The target is holo-[acyl-carrier-protein] synthase.

Target sequence: MSIIGIGCDIIDLNRLNNVFKKFGKKFLKKILSKNELNEFLKTKNKINFIGKRFVIKEAASKSIGTGFQNGINFKSFELSHDKYGKPNIIFLKKAKKIFNKLKIKYVHVSITDEKKYIFAVIIIER

Starting nanobody, numbered sequentially along the chain: QVQLVESGGGMVQPGGSLRLSCAASGFTLSDYDMSWVRRAPGKGPEWVSTIDRLIGSTSYADSVKGRFTISRDNAKNTLYLQMNSLKPEDTALYYCTASRHFGDLRDIGFFQYWGQGTQVTVSS

The two are predicted to dock like this:
């Protein structure tokens, strides 16, 4: 059992909000999965919702060594929460194939936000 | 190896125009936020313009809005800056930059890759 990848990312919510205000649904569809879009409609703090999913998906792509290349994009990942509210990242499509190829057994997620910044770390273990 | 090579600088009279180019190699240009940063004689670097990696959204410093246009050609892996209505205060070394960070555009100290720059001189 060993750590096989670490990814982290940080974003500026003000910059993200400016893009969201300018491009609306086109921007949302680039970042959010179908399930996340449905959840977004029910969320009060819209930009925080988008920001958390943006940063964690960037971090996830780095943890598996690809970044957003070779068919890996924002929609290759989906953020969910268990019944206690703990965040969990789901690997989809090509990202799931890499997940299985790497024989990942444990994915550790931590996310924090302060003022205009959101930061996320992902650690993957085999 | 990541490489950014700027070109198209030169000497021009006030009110004139120049088009800068930046050829990128070693990475796909559209995967990065691409920016122009300039350094005037005796001054620190100043962010000029960015085209983002997400949706191609463009942003400009207040000092250049309406006069400069950033664009990219993904097929040629090349970034451009069209500079119109040039002023003496636009005289600077212009750098092409690339970054994966989605941070505050004015925090240029964290931009990851930099070209060597191309000189623009605006004088009468």
């Amino acid at each position: 059992m060993s750590i096989i990848g670490i990814g982290c990312d940080i974003i500026d919510l003000n910059r993200l909000n400016n893009v969201f205000k300018k491009f609306g649904k086109k921007f949302l569809k680039k970042i959010l999965s179908k399930n996340e879009l449905n959840e977004f409609l029910k969320t009060k703090n819209k930009i925080n919702f988008i920001g958390k999913r943006f940063v964690i998906k960037e971090a996830a792509s780095k943890s598996i060594g690809t970044g957003f290349q070779n068919g890996i994009n924002f929609k290759s990942f989906e953020l969910s929460h268990d019944k206690y509210g703990k965040p969990n990242i789901i690997f989809l499509k090509k990202a799931k194939k890499i997940f299985n190829k790497l024989k990942i057994k444990y994915v550790h997620v931590s996310i924090t936000d302060e003022k205009k910044y959101i930061f996320a770390v992902i650690i993957i273990e085999r | 190896q990541v490489q950014l090579v700027e070109s198209g600088g030169g000497m021009v009279q006030p009110g004139g125009s120049l088009r800068l180019s930046c050829a990128a190699s070693g990475f796909t240009l559209s995967d990065y936020d691409m920016s122009w940063v300039r350094r005037a004689p005796g001054k620190g670097p100043e962010w000029v313009s960015t085209i983002d990696r997400l949706i191609g959204s463009t942003s400009y410093a207040d000092s250049v809005k309406g006069r400069f246009t950033i664009s990219r050609d993904n097929a040629k892996n090349t970034l451009y800056l069209q500079m119109n209505s040039l002023k003496p205060e636009d005289t600077a070394l212009y750098y092409c930059t690339a970054s994966r960070h989605f941070g505050d555009l004015r925090d240029i100290g964290f931009f990851q890759y930099w070209g060597q720059g191309t000189q623009v001189t605006v004088s009468s």

All structures and binding outcomes here are computed predictions, not measurements.

## Step 1: I55T

The I55T variant is built from the starting design, our first reference, and is predicted to be a far weaker binder. In CDR2, I55 rests against target F23, K26 and F27. Threonine is smaller and brings a hydroxyl to this largely nonpolar patch, a likely mismatch, though the variant has no reliable bound structure to check.

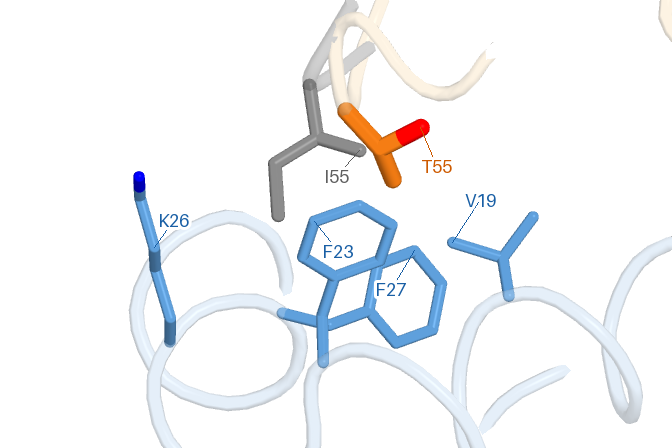
I55T overlaid on the reference pose, with the old side chain gray, the new one orange, and target V19, F23, K26 and F27 blue. Only one of the repeated predictions is pictured each time, with dashes for its possible hydrogen bonds; some don't hold up in repeat predictions, and the text doesn't count them.

## Step 2: S57Q/D107T

With S57Q/D107T, predicted binding deteriorates sharply relative to the reference. S57 in CDR2 sits against target F23, while D107 in CDR3 has no consistent partner. Glutamine might crowd the interface, or losing the aspartate might disturb CDR3, but the variant's placement is uncertain and the effects cannot be separated.

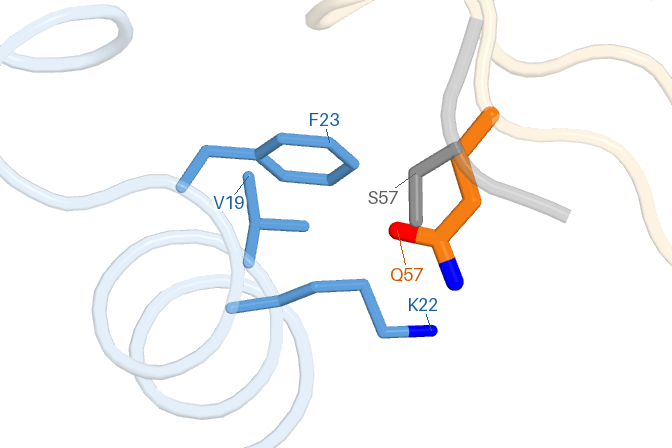
S57Q beside target V19, K22 and F23.

## Step 3: I55Q/S57L

I55Q/S57L is flagged for a large predicted affinity loss. Both original residues touch target F23, and no dependable pose emerges once they are replaced. Polar glutamine plausibly suits position 55 poorly, as threonine seems to, although the bulkier leucine at 57 may also contribute.

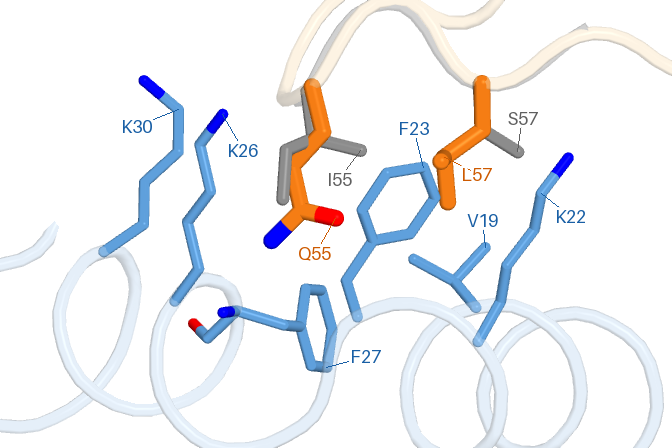
I55Q/S57L overlaid on the reference pose, near target F23, K26 and F27.

## Step 4: F102G

Once F102G is introduced, the modelled interaction weakens greatly. In CDR3, F102 sets its ring against target R15, L16 and F54 and makes a backbone-to-backbone hydrogen bond with target D12. The variant cannot be placed with confidence. Glycine could in principle keep that bond, but it removes the ring and probably loosens the loop.

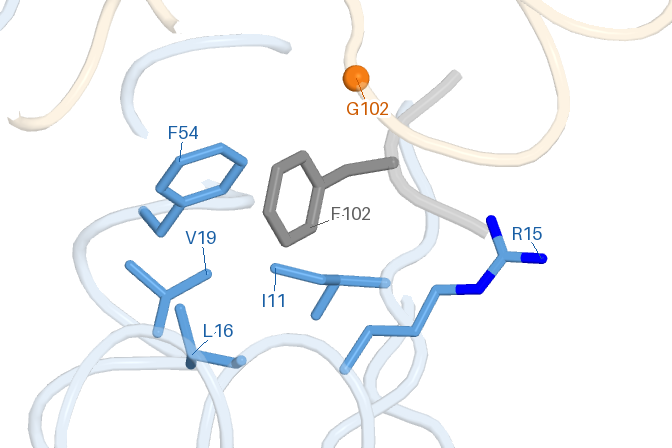
F102G among target I11, R15, L16, V19 and F54.

## Step 5: F102D

Binding-wise, the F102D variant is predicted to be severely impaired. Aspartate might seem a partner for target R15, but it would also put a charge where the ring meets target L16 and F54. No convincing complex results. Together with step 4, this suggests that the site needs nonpolar bulk.

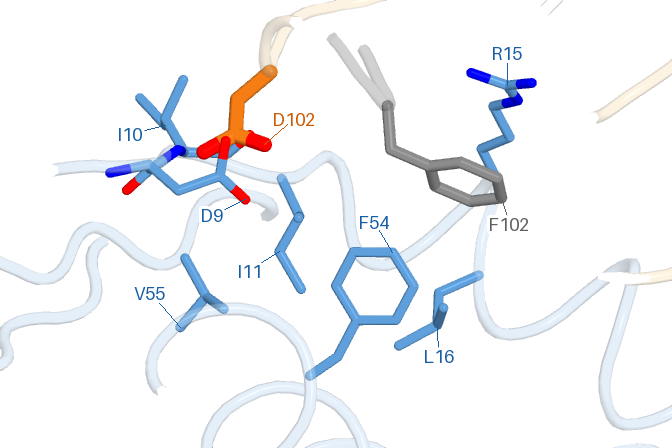
F102D overlaid on the reference pose, near target I11, R15, L16 and F54.

## Step 6: L105R

Built from the same reference, L105R is expected to bind much more weakly. L105 in CDR3 lies against target R15, so the mutation would bring two positive charges together. Repulsion is a reasonable guess, but the variant's binding geometry is unresolved.

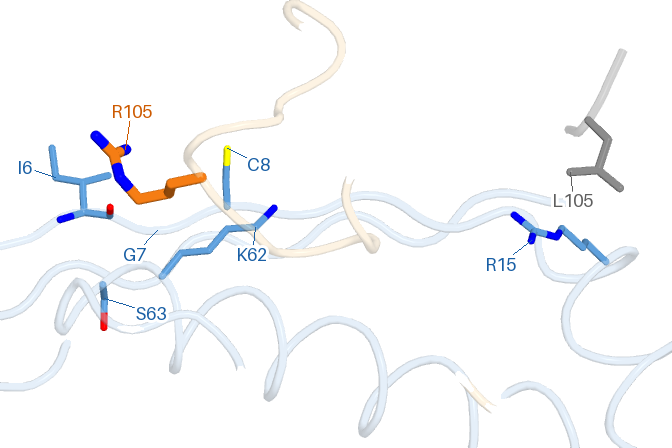
L105R overlaid on the reference pose, with target C8, R15, K62 and S63.

## Step 7: I55F

For I55F, predicted binding improves, and this variant becomes the reference. F55 keeps the contacts with target F23, K26 and F27 and also reaches V19 and K30. Elsewhere, binder F102 gains contact with target I11. The ring seems to cover more of this helical surface, where aromatic rings and the carbon stems of lysines offer nonpolar packing.

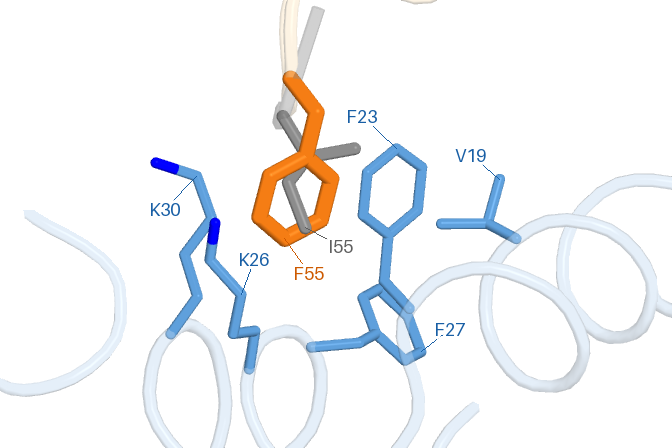
I55F against target V19, F23, K26, F27 and K30.

## Step 8: L54F/R100K

L54F/R100K registers a predicted affinity loss and is not kept. At binder position 54 in CDR2, phenylalanine retains leucine's contacts with target F54 and F74 and adds K30, but neighboring binder F55 loses target V19. In CDR3, the salt bridge from R100 to target E58 disappears, with lysine only grazing E58 and Q69. Either the shorter basic side chain or the altered packing could be responsible.

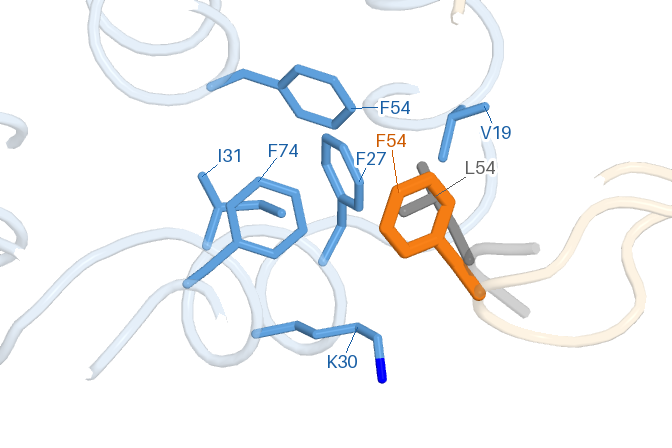
Binder L54F near target F27, K30, F54 and F74.

## Step 9: D31N

Once D31N is introduced, the computed interaction persists essentially unaltered, and the reference stays. This CDR1 position only brushes target F68 and Q69 with either side chain, so its charge appears to matter little.

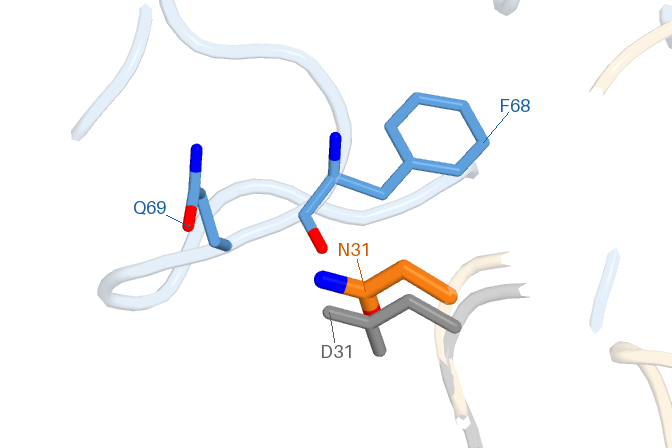
D31N beside target F68 and Q69.

## Step 10: D33L/D52S

In predicted binding, D33L/D52S is heavily impaired. D33 in CDR1 forms a salt bridge with target R15, while D52 in CDR2 skims target R15 and V19. The variant has no trustworthy pose. Removing two acids near that arginine is probably costly, although neither mutation is tested alone.

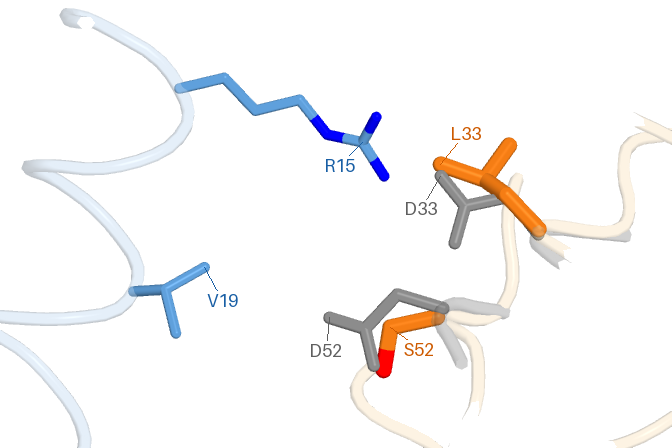
D33L/D52S overlaid on the reference pose, with target R15 and V19.

## Step 11: F55W

The F55W variant, made from the reference, is modelled as a far weaker binder. F55 fits among target V19, F23, K26, F27 and K30, whereas the tryptophan variant finds no well-defined placement. The larger indole may exceed the space available, so being aromatic is apparently not enough.

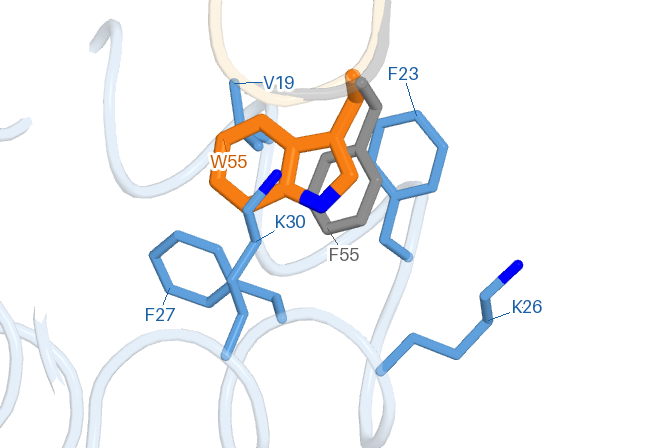
F55W among target V19, F23, K26, F27 and K30.

## Step 12: G103N

With G103N, predicted binding holds about level, and the reference is retained. This CDR3 position keeps its backbone hydrogen bond to target R15, so glycine does not seem essential. Binder D104 loses its salt bridge to target K116 without an evident net cost.

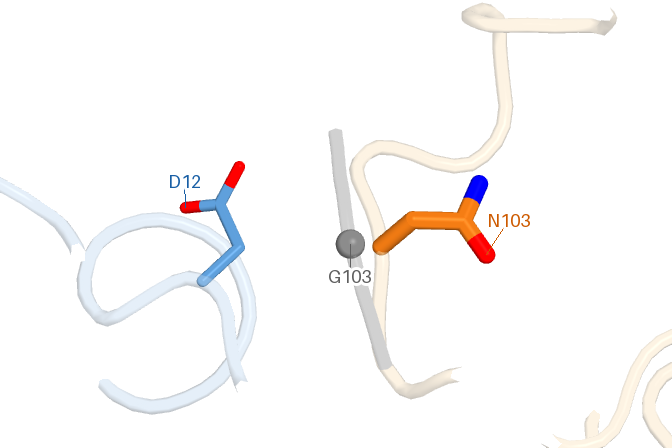
G103N beside target D12.

## Step 13: F55L

F55L comes out as roughly neutral for predicted affinity, so the reference keeps F55. Leucine gives up target V19 but holds F23, K26, F27 and K30. An aromatic ring therefore looks optional. Both leucine and phenylalanine reach target K30, which the original isoleucine does not, suggesting that shape matters alongside hydrophobicity.

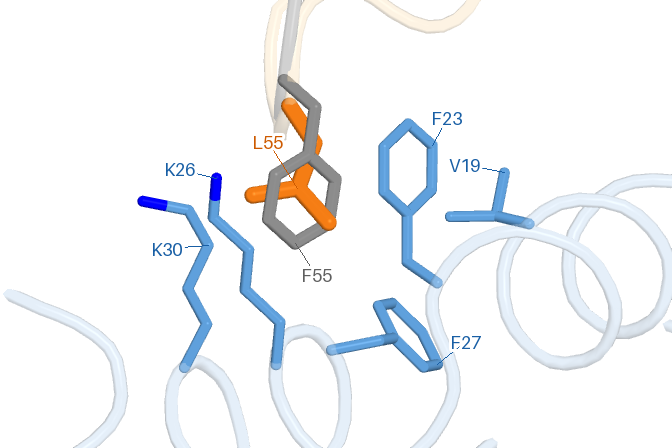
F55L with target V19, F23, K26, F27 and K30.

## Step 14: D31N/H101I

Once D31N/H101I is introduced, the modelled interaction strengthens greatly, and both mutations join I55F in the reference. N31 still grazes target F68 but no longer Q69. In CDR3, H101 lightly contacts target D9 and R15, and isoleucine adds only a faint contact with I10.

Because D31N alone is neutral, H101I probably drives the gain, by itself or together with N31. These slight contacts do not explain so large an effect.

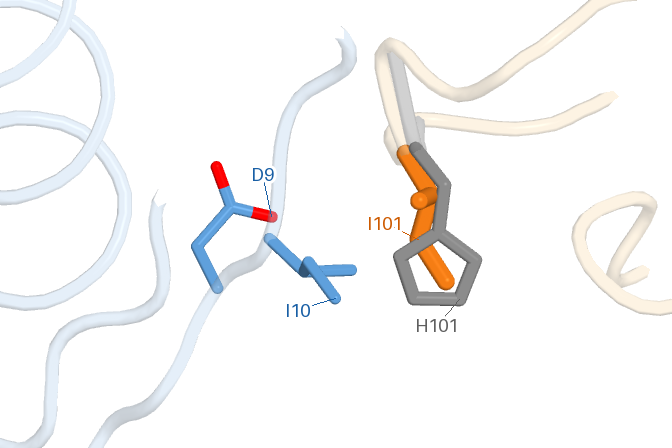
H101I near target D9 and I10.

## Step 15: F55L/D104L

Binding-wise, F55L/D104L is predicted to be badly impaired against the new reference, with no reliable pose. F55 covers the patch around target F23, while D104 in CDR3 pairs with target K116 but also sits near the like-charged target D12. Since F55L is tolerated in the earlier background, suspicion falls on D104L, even though it removes that possible repulsion. The salt bridge alone is an unlikely explanation, because step 12 loses it harmlessly.

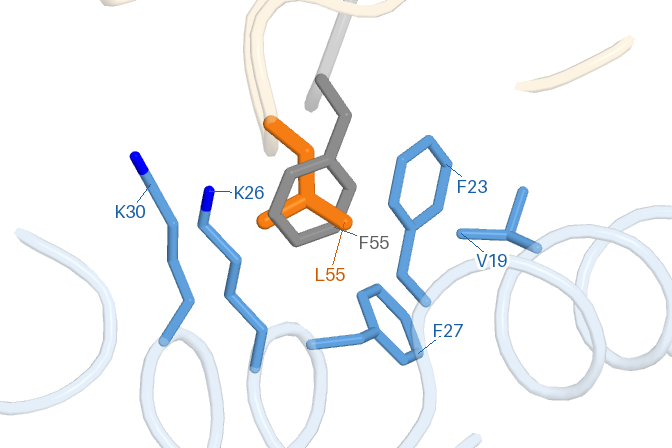
F55L facing target V19, F23, K26, F27 and K30.

## Step 16: F55S/S57K

Built on the reference, F55S/S57K is a much weaker binder in the prediction, and its position on the target is unclear. Serine removes the ring that spans target F23 and F27. Lysine replaces a small residue touching target F23 with a long, positive one near target K22. Lost packing and repulsion are both plausible.

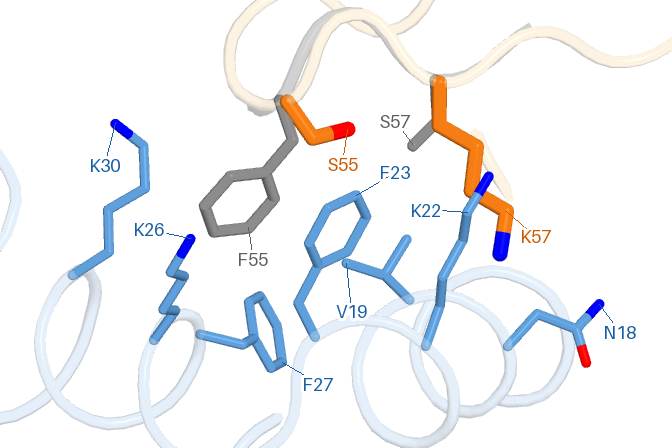
F55S/S57K overlaid on the reference pose, near target K22, F23, K26 and F27.

## Step 17: F55V/D104L

For F55V/D104L, computed binding falls far below the reference, and no clear bound arrangement emerges. Valine is probably too short to span target V19 through K30 as F55 does, and leucine cannot replace the charge pairing of D104 with target K116. Either mutation could account for the drop.

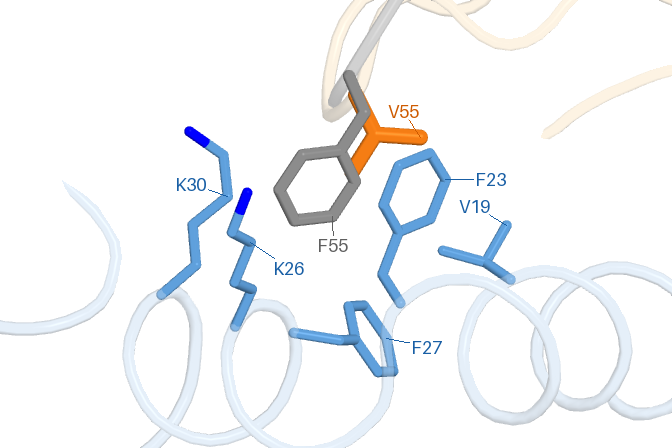
F55V overlaid on the reference pose, with target V19, F23, K26, F27 and K30.

## Step 18: G103F/D104L

G103F/D104L is flagged for a steep loss of predicted affinity. F103 keeps the backbone hydrogen bond to target R15 and adds packing against I10, I11, D12 and Y117. L104 meets target N14 and R15, giving up both the K116 salt bridge and the like-charge approach to D12. Meanwhile, binder F110 loses target Y117. The two bulky residues may rearrange CDR3 unfavorably, so added contacts need not mean a better design.

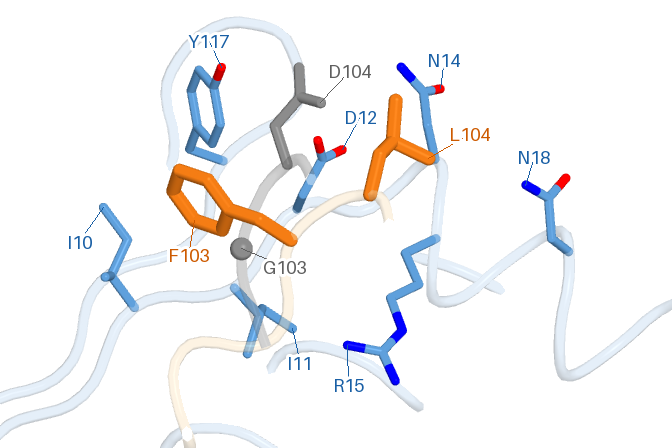
G103F/D104L among target I10, I11, D12, N14, R15 and Y117.

## What the target asks of a binder

The best design is D31N/I55F/H101I, from step 14. It is predicted to bind far better than the start, with moderate confidence in the modelled interface.

Final sequence: QVQLVESGGGMVQPGGSLRLSCAASGFTLSNYDMSWVRRAPGKGPEWVSTIDRLFGSTSYADSVKGRFTISRDNAKNTLYLQMNSLKPEDTALYYCTASRIFGDLRDIGFFQYWGQGTQVTVSS

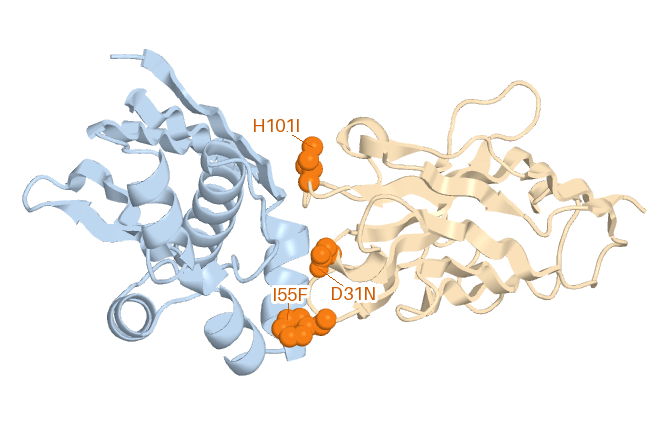
The whole final complex, with the target pale blue, the binder pale orange and the side chains changed by D31N/I55F/H101I as orange spheres.

The predictions favor two hydrophobic anchors on the binder. Position 55 does best with phenylalanine or leucine against the target's F23/F27 patch, and F102 fills the site lined by target I11, R15, L16, V19 and F54. Isoleucine is favored at binder position 101, at least alongside N31, for reasons the contacts leave open.

Around these anchors, the best model keeps salt bridges from binder D33 to target R15, from binder R53 and R100 to target E58, and from binder D104 to target K116. Binder L54, S57, L105 and F110 add packing, though most of these supporting positions are not tested individually. Asparagine is tolerated at binder positions 31 and 103.

The predictions argue against threonine or tryptophan at binder position 55, glycine or aspartate at 102, and arginine at 105. On the less direct evidence of paired mutations, they also favor keeping position 57 small, retaining L54 and R100, and leaving the acids at 33, 52 and 104 in place.